The binder covers a set of beta strands and their adjoining loops on an anti-sigma regulatory factor (Ser/Thr protein kinase) from Actinomadura, a surface that mixes hydrophobic and charged side chains.

Target sequence, possibly a single domain: MNGLTGVIGSRPQQRPEFETGPVPYTIGKQTSEANEPTEAMVEHSVQGIFADLPPEVRGIVTRVAMELIRNAQWYGQAPAGVFLPDGPAVTLFLGWATDEREMVKYPLVMVGDRNPEMPTVQESTRTGLKRVISQTHRCGAVRTGGGKRAWAIVDPQPR

Starting binder, a nanobody (VHH): EVQLVESGGGLVQAGDSLRLSCTASGRTFDDYPTAWFRQAPGKEREFVSVIESVFGDTDYADSVRGRFSISADSAKNTVYLQMNSLKPEDTAVYYCAVLEKLLLGPSRRPEDFDHWGQGTQVTVSS

Predicted structure:
């Protein structure tokens, strides 16, 4: 029957499509970072750090990065009355993440912005996040001292 | 095994400054999140500040924001907490802690951290 109650021996609870809590992935050391990224910078960085991935996977990573960047540009300004340290409006991090079982190594995209308010997928004005959800293995956001950081991991192989 | 040693605590007057140090032996700090927590008598351990070197990000509890500053010197395997404009309510034992994982976002909860120092006492008299 319905396992939503958390009864011992029931079905595992389903993961949210967009996660807003910390997720324990191990991040590898081969990374690329940029402040105020442009599309050209994203394409260049993806080609470098993800050279060994299939071209269609690199295309997904690029599109996901651009969606997160546009979301940060549109929604990522600090709300009125919120004090944050000085810093870039948008940051990009590209790298690799492995899950707790260390079985699969995923391309990782993280985009930082200046708005600590966590996004909701139900907002009709956030169609970019729905596209991210549909193209990624997992995605979400976490609050930081400088605002928040959206993250997404992509399957390293075509589905 | 990581061992953490805090130093720099002491007795000071309200308005004074102190600089705490946390030096690691064994494994290096490099990319791991390092945080300061404090515990006043009769209170639970509370978050003060965290630094995450991979992301170059720092964060602070609201009660210390603008007065305290966290930094790292990877060459010395040391993390610092500069505490300015100290108040009597800053009186506590200060602990440093390390999380030996890189998470997607800074951790602020004591239960997330793997290794702890023994603490250094800071007392601020009025």

All structures and binding effects are predictions from computer models, with none measured. Numbering is sequential along each chain, not by an antibody scheme. Every mutation is in the binder, and each step is compared with the parent sequence, the best design up to that point.

Initially, the binder's F55 in CDR2 and L102 and L104 in CDR3 rest on a hydrophobic patch around target I27, while its D57 forms a salt bridge with target R149.

## Step 1: positions 52 and 55

The mutations, both in CDR2, are E to V at position 52 and F to M at position 55. E52 grazes target R149, and F55 packs against target I27, F93, M110 and R149. The predicted hold on the target is looser. No reliable pose emerges. Losing either a flat aromatic ring or an acid near the arginine could be responsible.

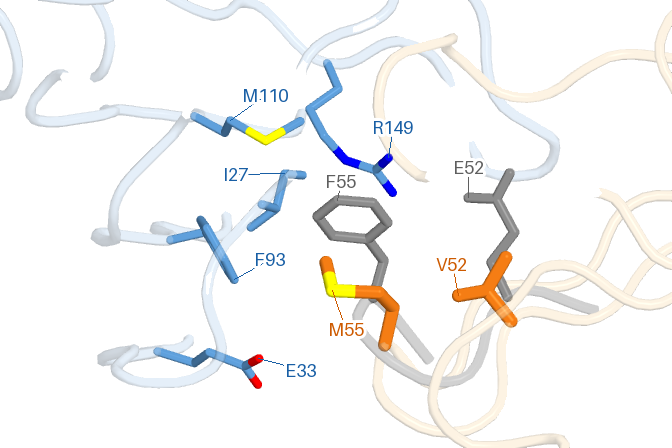
E to V at position 52 and F to M at position 55, overlaid on the parent pose near target I27, F93, M110 and R149, with old side chains gray, new ones orange and target residues blue. These views use one predicted model apiece and draw its polar contacts as dashes; only those that persist from model to model count as bonds in the text.

## Step 2: positions 54 and 104

V to L at position 54 accompanies L to W at position 104. V54 brushes target F93, while L104 lies against target Y25, I27, L108, M110 and W151. We would expect this variant to bind more weakly than the parent sequence. Its placement is uncertain. Tryptophan may be too bulky here, though the two mutations cannot be separated.

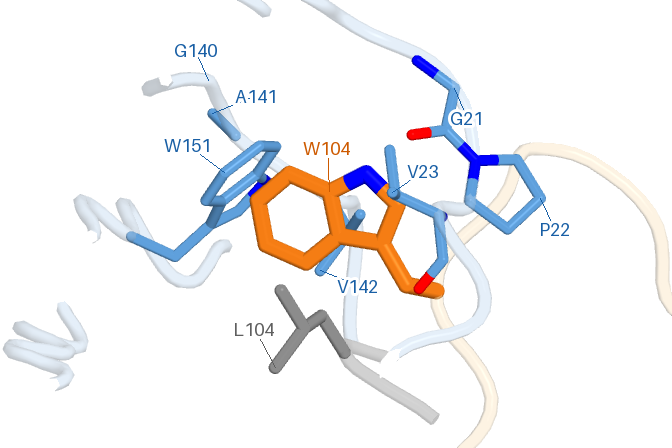
L to W at position 104, overlaid on the parent pose near target V23, V142 and W151.

## Step 3: positions 102 and 103

L to N at position 102 is paired with L to Y at position 103. L102 rests on target I27, and L103 skims target Y25 and I27. The predicted consequence for complex formation is a loss. The model settles on no clear arrangement. A polar amide is plausibly a poor partner for isoleucine, and the larger tyrosine may also interfere.

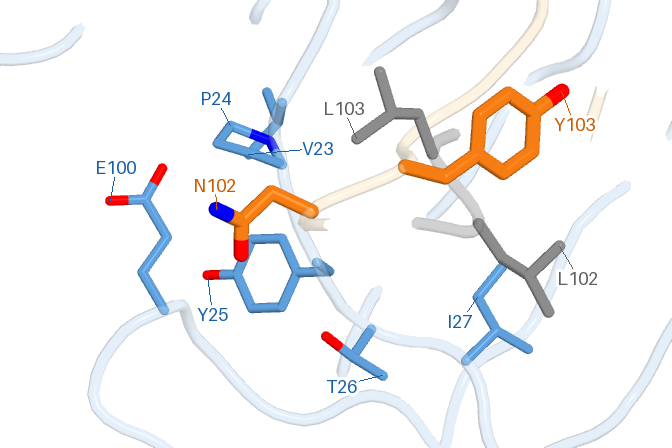
L to N at position 102 and L to Y at position 103, overlaid on the parent pose near target Y25, T26 and I27.

## Step 4: positions 59 and 102

This step makes D to N at position 59 and L to I at position 102. D59, in CDR2, lightly contacts target T144 and G145, and L102 packs against target I27. The computed outcome for target engagement is a decline. With no dependable pose, neither the lost charge nor the altered branching can be singled out.

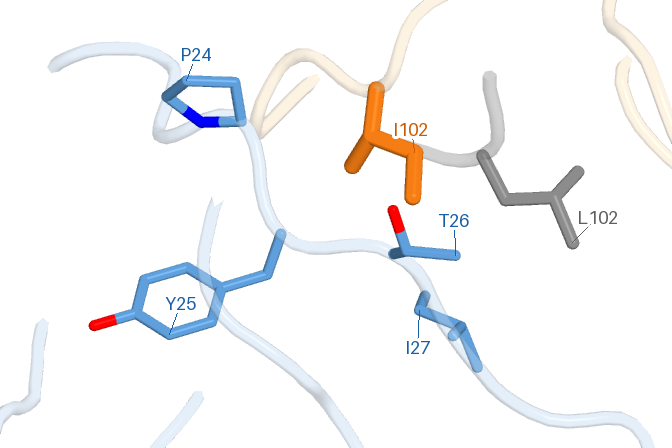
L to I at position 102, overlaid on the parent pose near target Y25, T26 and I27.

## Step 5: positions 52 and 55

E to Y at position 52 comes with F to K at position 55. E52 sits at the edge of target R149, and F55 covers target I27, F93, M110 and R149. The modelled hold loosens, and the binder cannot be placed reliably. Removing an acid and adding a base beside the arginine probably disfavors binding, as would burying lysine in a hydrophobic patch.

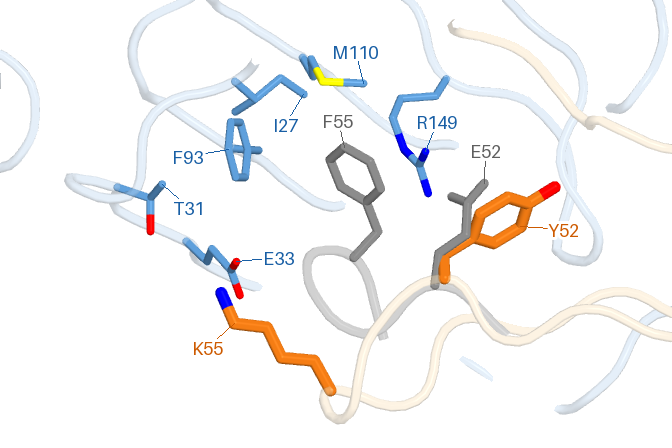
E to Y at position 52 and F to K at position 55, overlaid on the parent pose near target I27, F93, M110 and R149.

## Step 6: positions 31 and 55

The mutations are D to V at position 31 and F to I at position 55. D31, in CDR1, has no steady target contact, whereas F55 occupies the patch around target F93 and M110. Binding is expected to be weaker than the parent's, and the pose is unresolved. All three replacements of F55 suggest that its ring matters, although each comes with a second mutation.

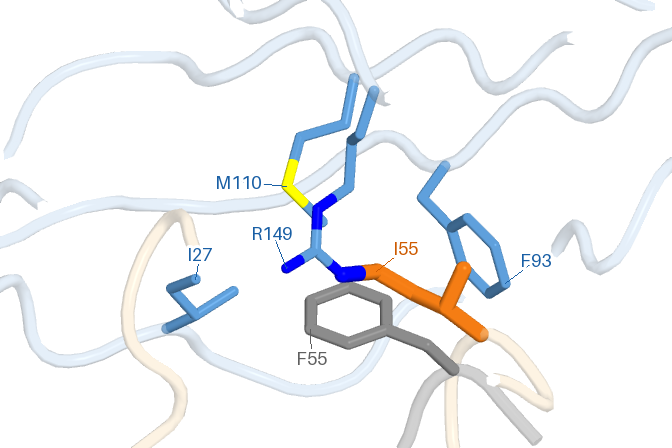
F to I at position 55, with target I27, F93, M110 and R149.

## Step 7: position 104

L to F at position 104 is made alone, replacing the leucine that meets target Y25, I27, L108, M110 and W151. Complex formation is predicted to suffer. No trustworthy pose results. Phenylalanine suits such neighbors chemically, so the loop, as it stands, may fail to seat the larger ring.

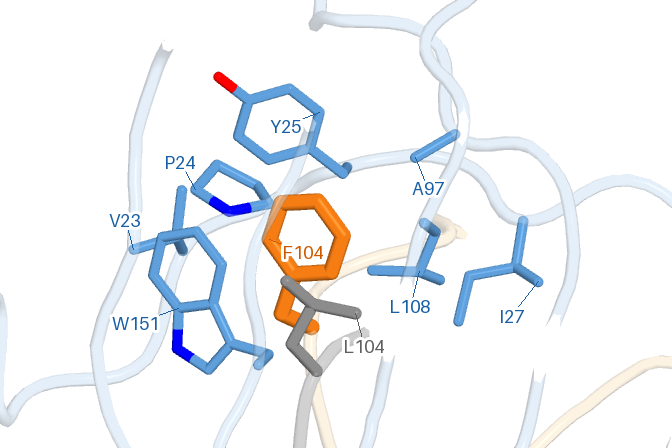
L to F at position 104, overlaid on the parent pose near target Y25, I27, L108 and W151.

## Step 8: positions 104 and 106

L to F at position 104 is combined with P to I at position 106. L104 sits in the hydrophobic patch, and P106 grazes target R143 and T144. Predicted engagement falls, and the binder's position is unclear. Removing proline's backbone constraint does not appear to accommodate the ring.

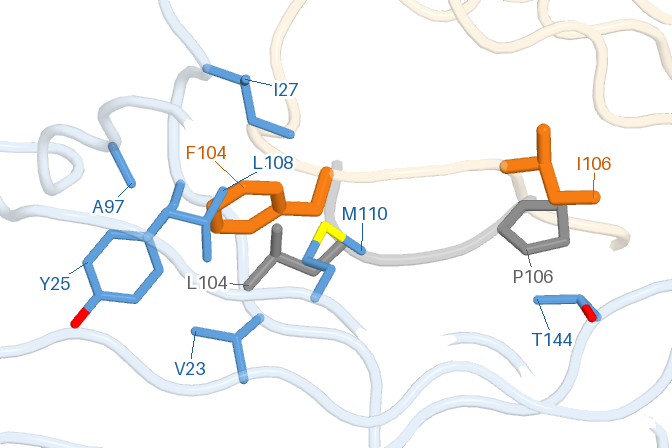
L to F at position 104 and P to I at position 106, overlaid on the parent pose near target I27, L108, M110 and T144.

## Step 9: positions 104 and 105

Here L to F at position 104 joins G to L at position 105. L104 contacts the patch around target L108 and W151, and G105 brushes target V142 and R149. The computed hold is looser, with no convincing pose. Extra hydrophobic bulk next door seemingly does not compensate for the phenylalanine.

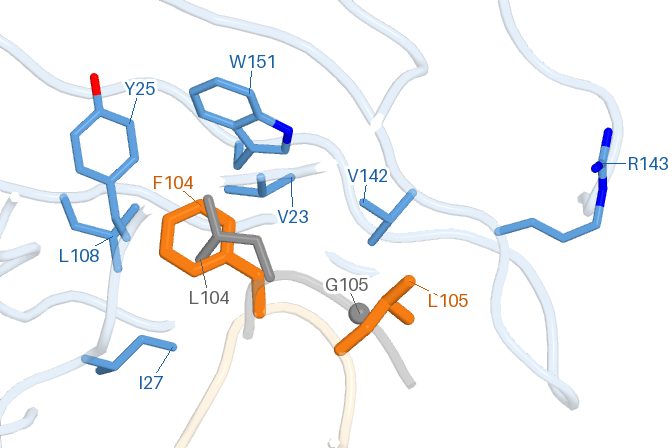
L to F at position 104 and G to L at position 105, with target Y25, I27, V142, R143 and W151.

## Step 10: position 103

L to G at position 103 removes a side chain that only skims target Y25 and I27. We would expect weaker binding than with the parent sequence. The model finds no stable placement. So slight a contact hardly explains this, but glycine may leave CDR3 too flexible.

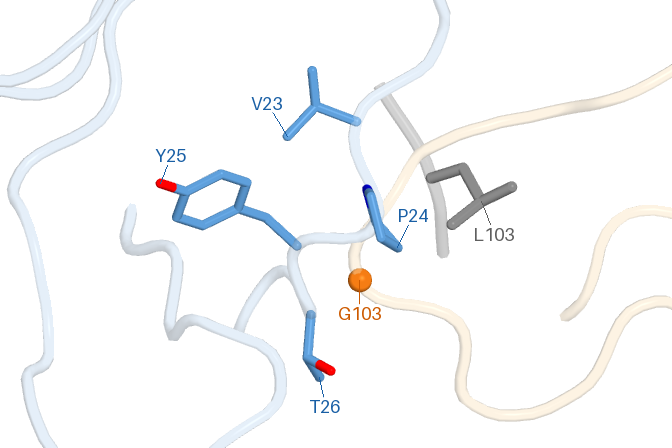
L to G at position 103, overlaid on the parent pose near target V23, P24, Y25 and T26.

## Step 11: position 101

K to R at position 101 replaces a CDR3 lysine with no steady target contact. The predicted consequence for complex formation is a gain, and the variant becomes the parent sequence. R101 packs against target T26. Arginine keeps the charge, and its broad, flat end probably offers a better packing surface.

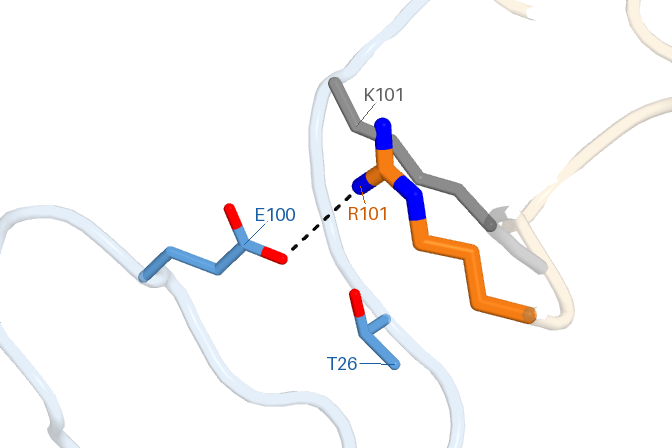
K to R at position 101, with the target's T26 and E100.

## Step 12: position 103

The mutation is L to Q at position 103, where leucine lightly touches target Y25, I27 and R149. The modelled outcome for engagement is a loss, and the pose is uncertain. Together with the tyrosine and glycine variants, this suggests that leucine helps shape the loop despite its marginal contacts.

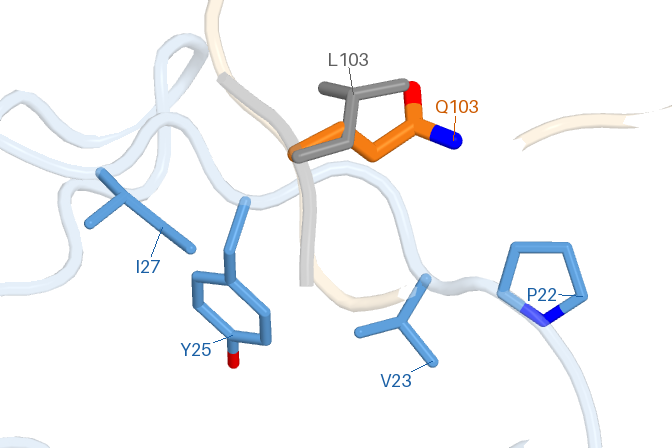
L to Q at position 103, with target V23, Y25 and I27.

## Step 13: positions 102 and 104

L to F at position 102 accompanies L to F at position 104. L102 packs against target I27 and shares a backbone hydrogen bond with it. L104 contacts target V23, Y25, I27, L108 and W151, and its backbone hydrogen-bonds to target R149. The predicted hold is far looser. No credible pose is found, and two added rings may overcrowd the patch.

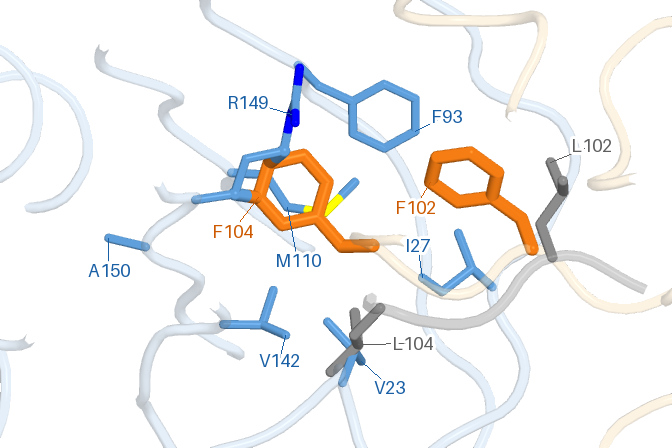
L to F at positions 102 and 104, with target V23, I27, F93, M110 and R149.

## Step 14: positions 104 and 105

L to F at position 104 is paired with G to Q at position 105. L104 has the contacts just described, and G105 grazes target V142 and R149. This variant is expected to bind more strongly than the parent sequence, and both mutations are carried forward.

F104 keeps the leucine's contacts and adds target M110. Q105 packs against target V142 and hydrogen-bonds to the backbone of target R143. The pose shifts: the binder's L102 gains target F93 but loses its backbone bond to target I27, and the binder's F55 leaves I27. Every earlier F104 variant fares worse than its parent, so glutamine may anchor a pose that fits the ring. Q105 is not tested alone, however, and R101 may also contribute.

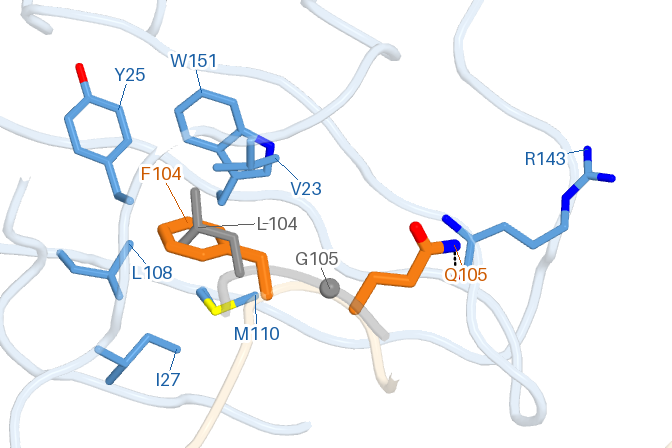
L to F at position 104 and G to Q at position 105, with target Y25, I27, M110, R143 and W151.

## Step 15: positions 53 and 100

S to R at position 53, in CDR2, comes with E to D at position 100, in CDR3. Neither original residue contacts the target steadily. Complex formation is predicted to improve, and both mutations are kept. D100 just reaches target K29 and R53 has no steady partner, while the binder's R27 comes close to the like-charged K29. These contacts do not readily explain the gain.

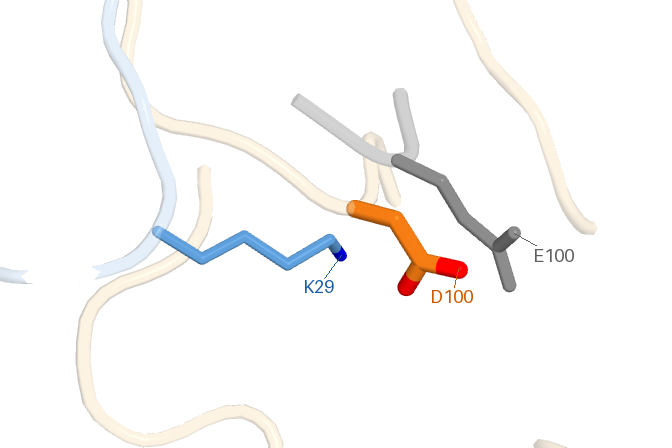
E to D at position 100, with target K29.

## Step 16: position 112

D to K at position 112 reverses the charge of a CDR3 residue with no steady target contact. Predicted engagement is about the same, so the parent sequence stays. K112 also finds no partner. The binder's R27 moves away from target K29 and its P106 stops packing against target T144, changes that may offset each other.

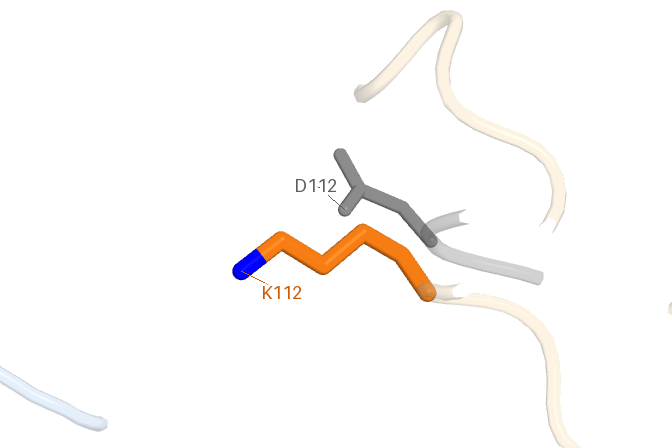
D to K at position 112, with no target residue close enough to be drawn.

## Step 17: positions 33 and 112

P to S at position 33, in CDR1, is combined with D to K at position 112. Neither original residue touches the target steadily. The modelled hold tightens, and both mutations are retained.

The new residues also lack steady contacts, but elsewhere the binder's Y32 hydrogen-bonds to target T31, its R53 forms a salt bridge with target E33, and its V54 packs against target F93. Like-charge approaches disappear between binder R27 and target K29 and between binder D31 and target E33, while binder P106 loses its packing on target T144. Because K112 alone makes little difference, S33 is the likely driver, at least alongside K112, perhaps by letting CDR1 and neighboring CDR2 resettle.

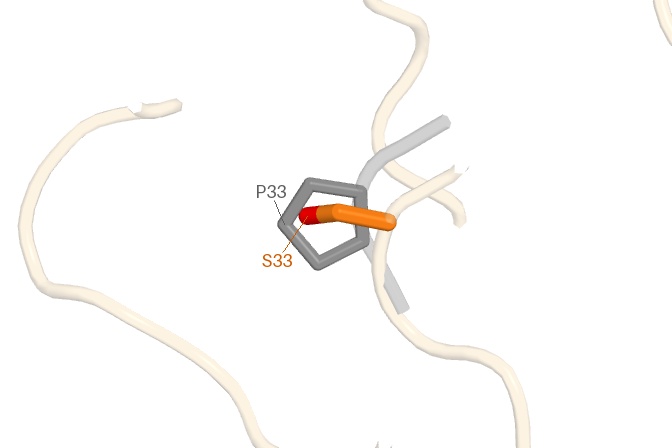
P to S at position 33, with no target residue close enough to be drawn.

## The resulting design

The step 17 variant is the best overall. It is predicted to bind far better than the starting nanobody, with moderate confidence in the interface. It carries the new residues S33, R53, D100, R101, F104, Q105 and K112.

Final sequence: EVQLVESGGGLVQAGDSLRLSCTASGRTFDDYSTAWFRQAPGKEREFVSVIERVFGDTDYADSVRGRFSISADSAKNTVYLQMNSLKPEDTAVYYCAVLDRLLFQPSRRPEKFDHWGQGTQVTVSS

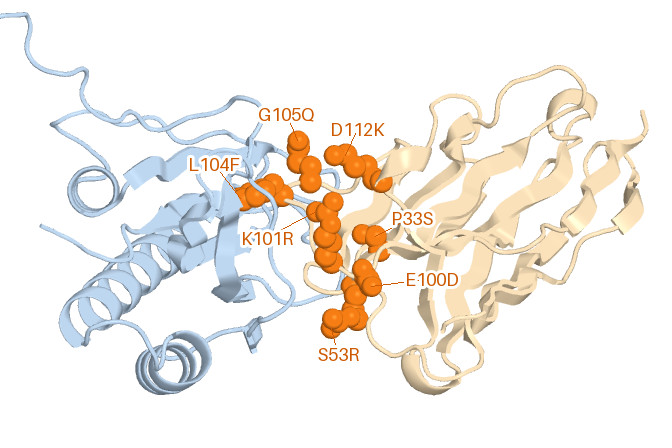
The whole final complex, with the target pale blue, the binder pale orange and side chains that differ from the start as orange spheres.

## What the predictions favor

The predictions favor a hydrophobic center: an aromatic ring at binder position 55 against target F93, M110 and R149, and leucine at 102 against target I27 and F93. Leucine is also preferred at 103, whose backbone bonds to target R149. At 104, phenylalanine covers target V23, Y25, I27, L108, M110 and W151, but is favored only in company with Q105, which bonds to the backbone of target R143.

Around this center, the modelled interface pairs opposite charges: binder E52 and D57 with target R149, binder D100 with target K29, and binder R53 with target E33. The binder's R101 packs against target T26, and its Y32 bonds to target T31, a contact that appears once serine replaces the neighboring proline.

The predictions argue against losing the ring at 55 or the acid at 52, replacing the leucines at 102 and 103, or enlarging 104 without a suitable neighbor. Many of these cautions rest on paired mutations with uncertain poses, so they apply more firmly to the combinations than to any single residue.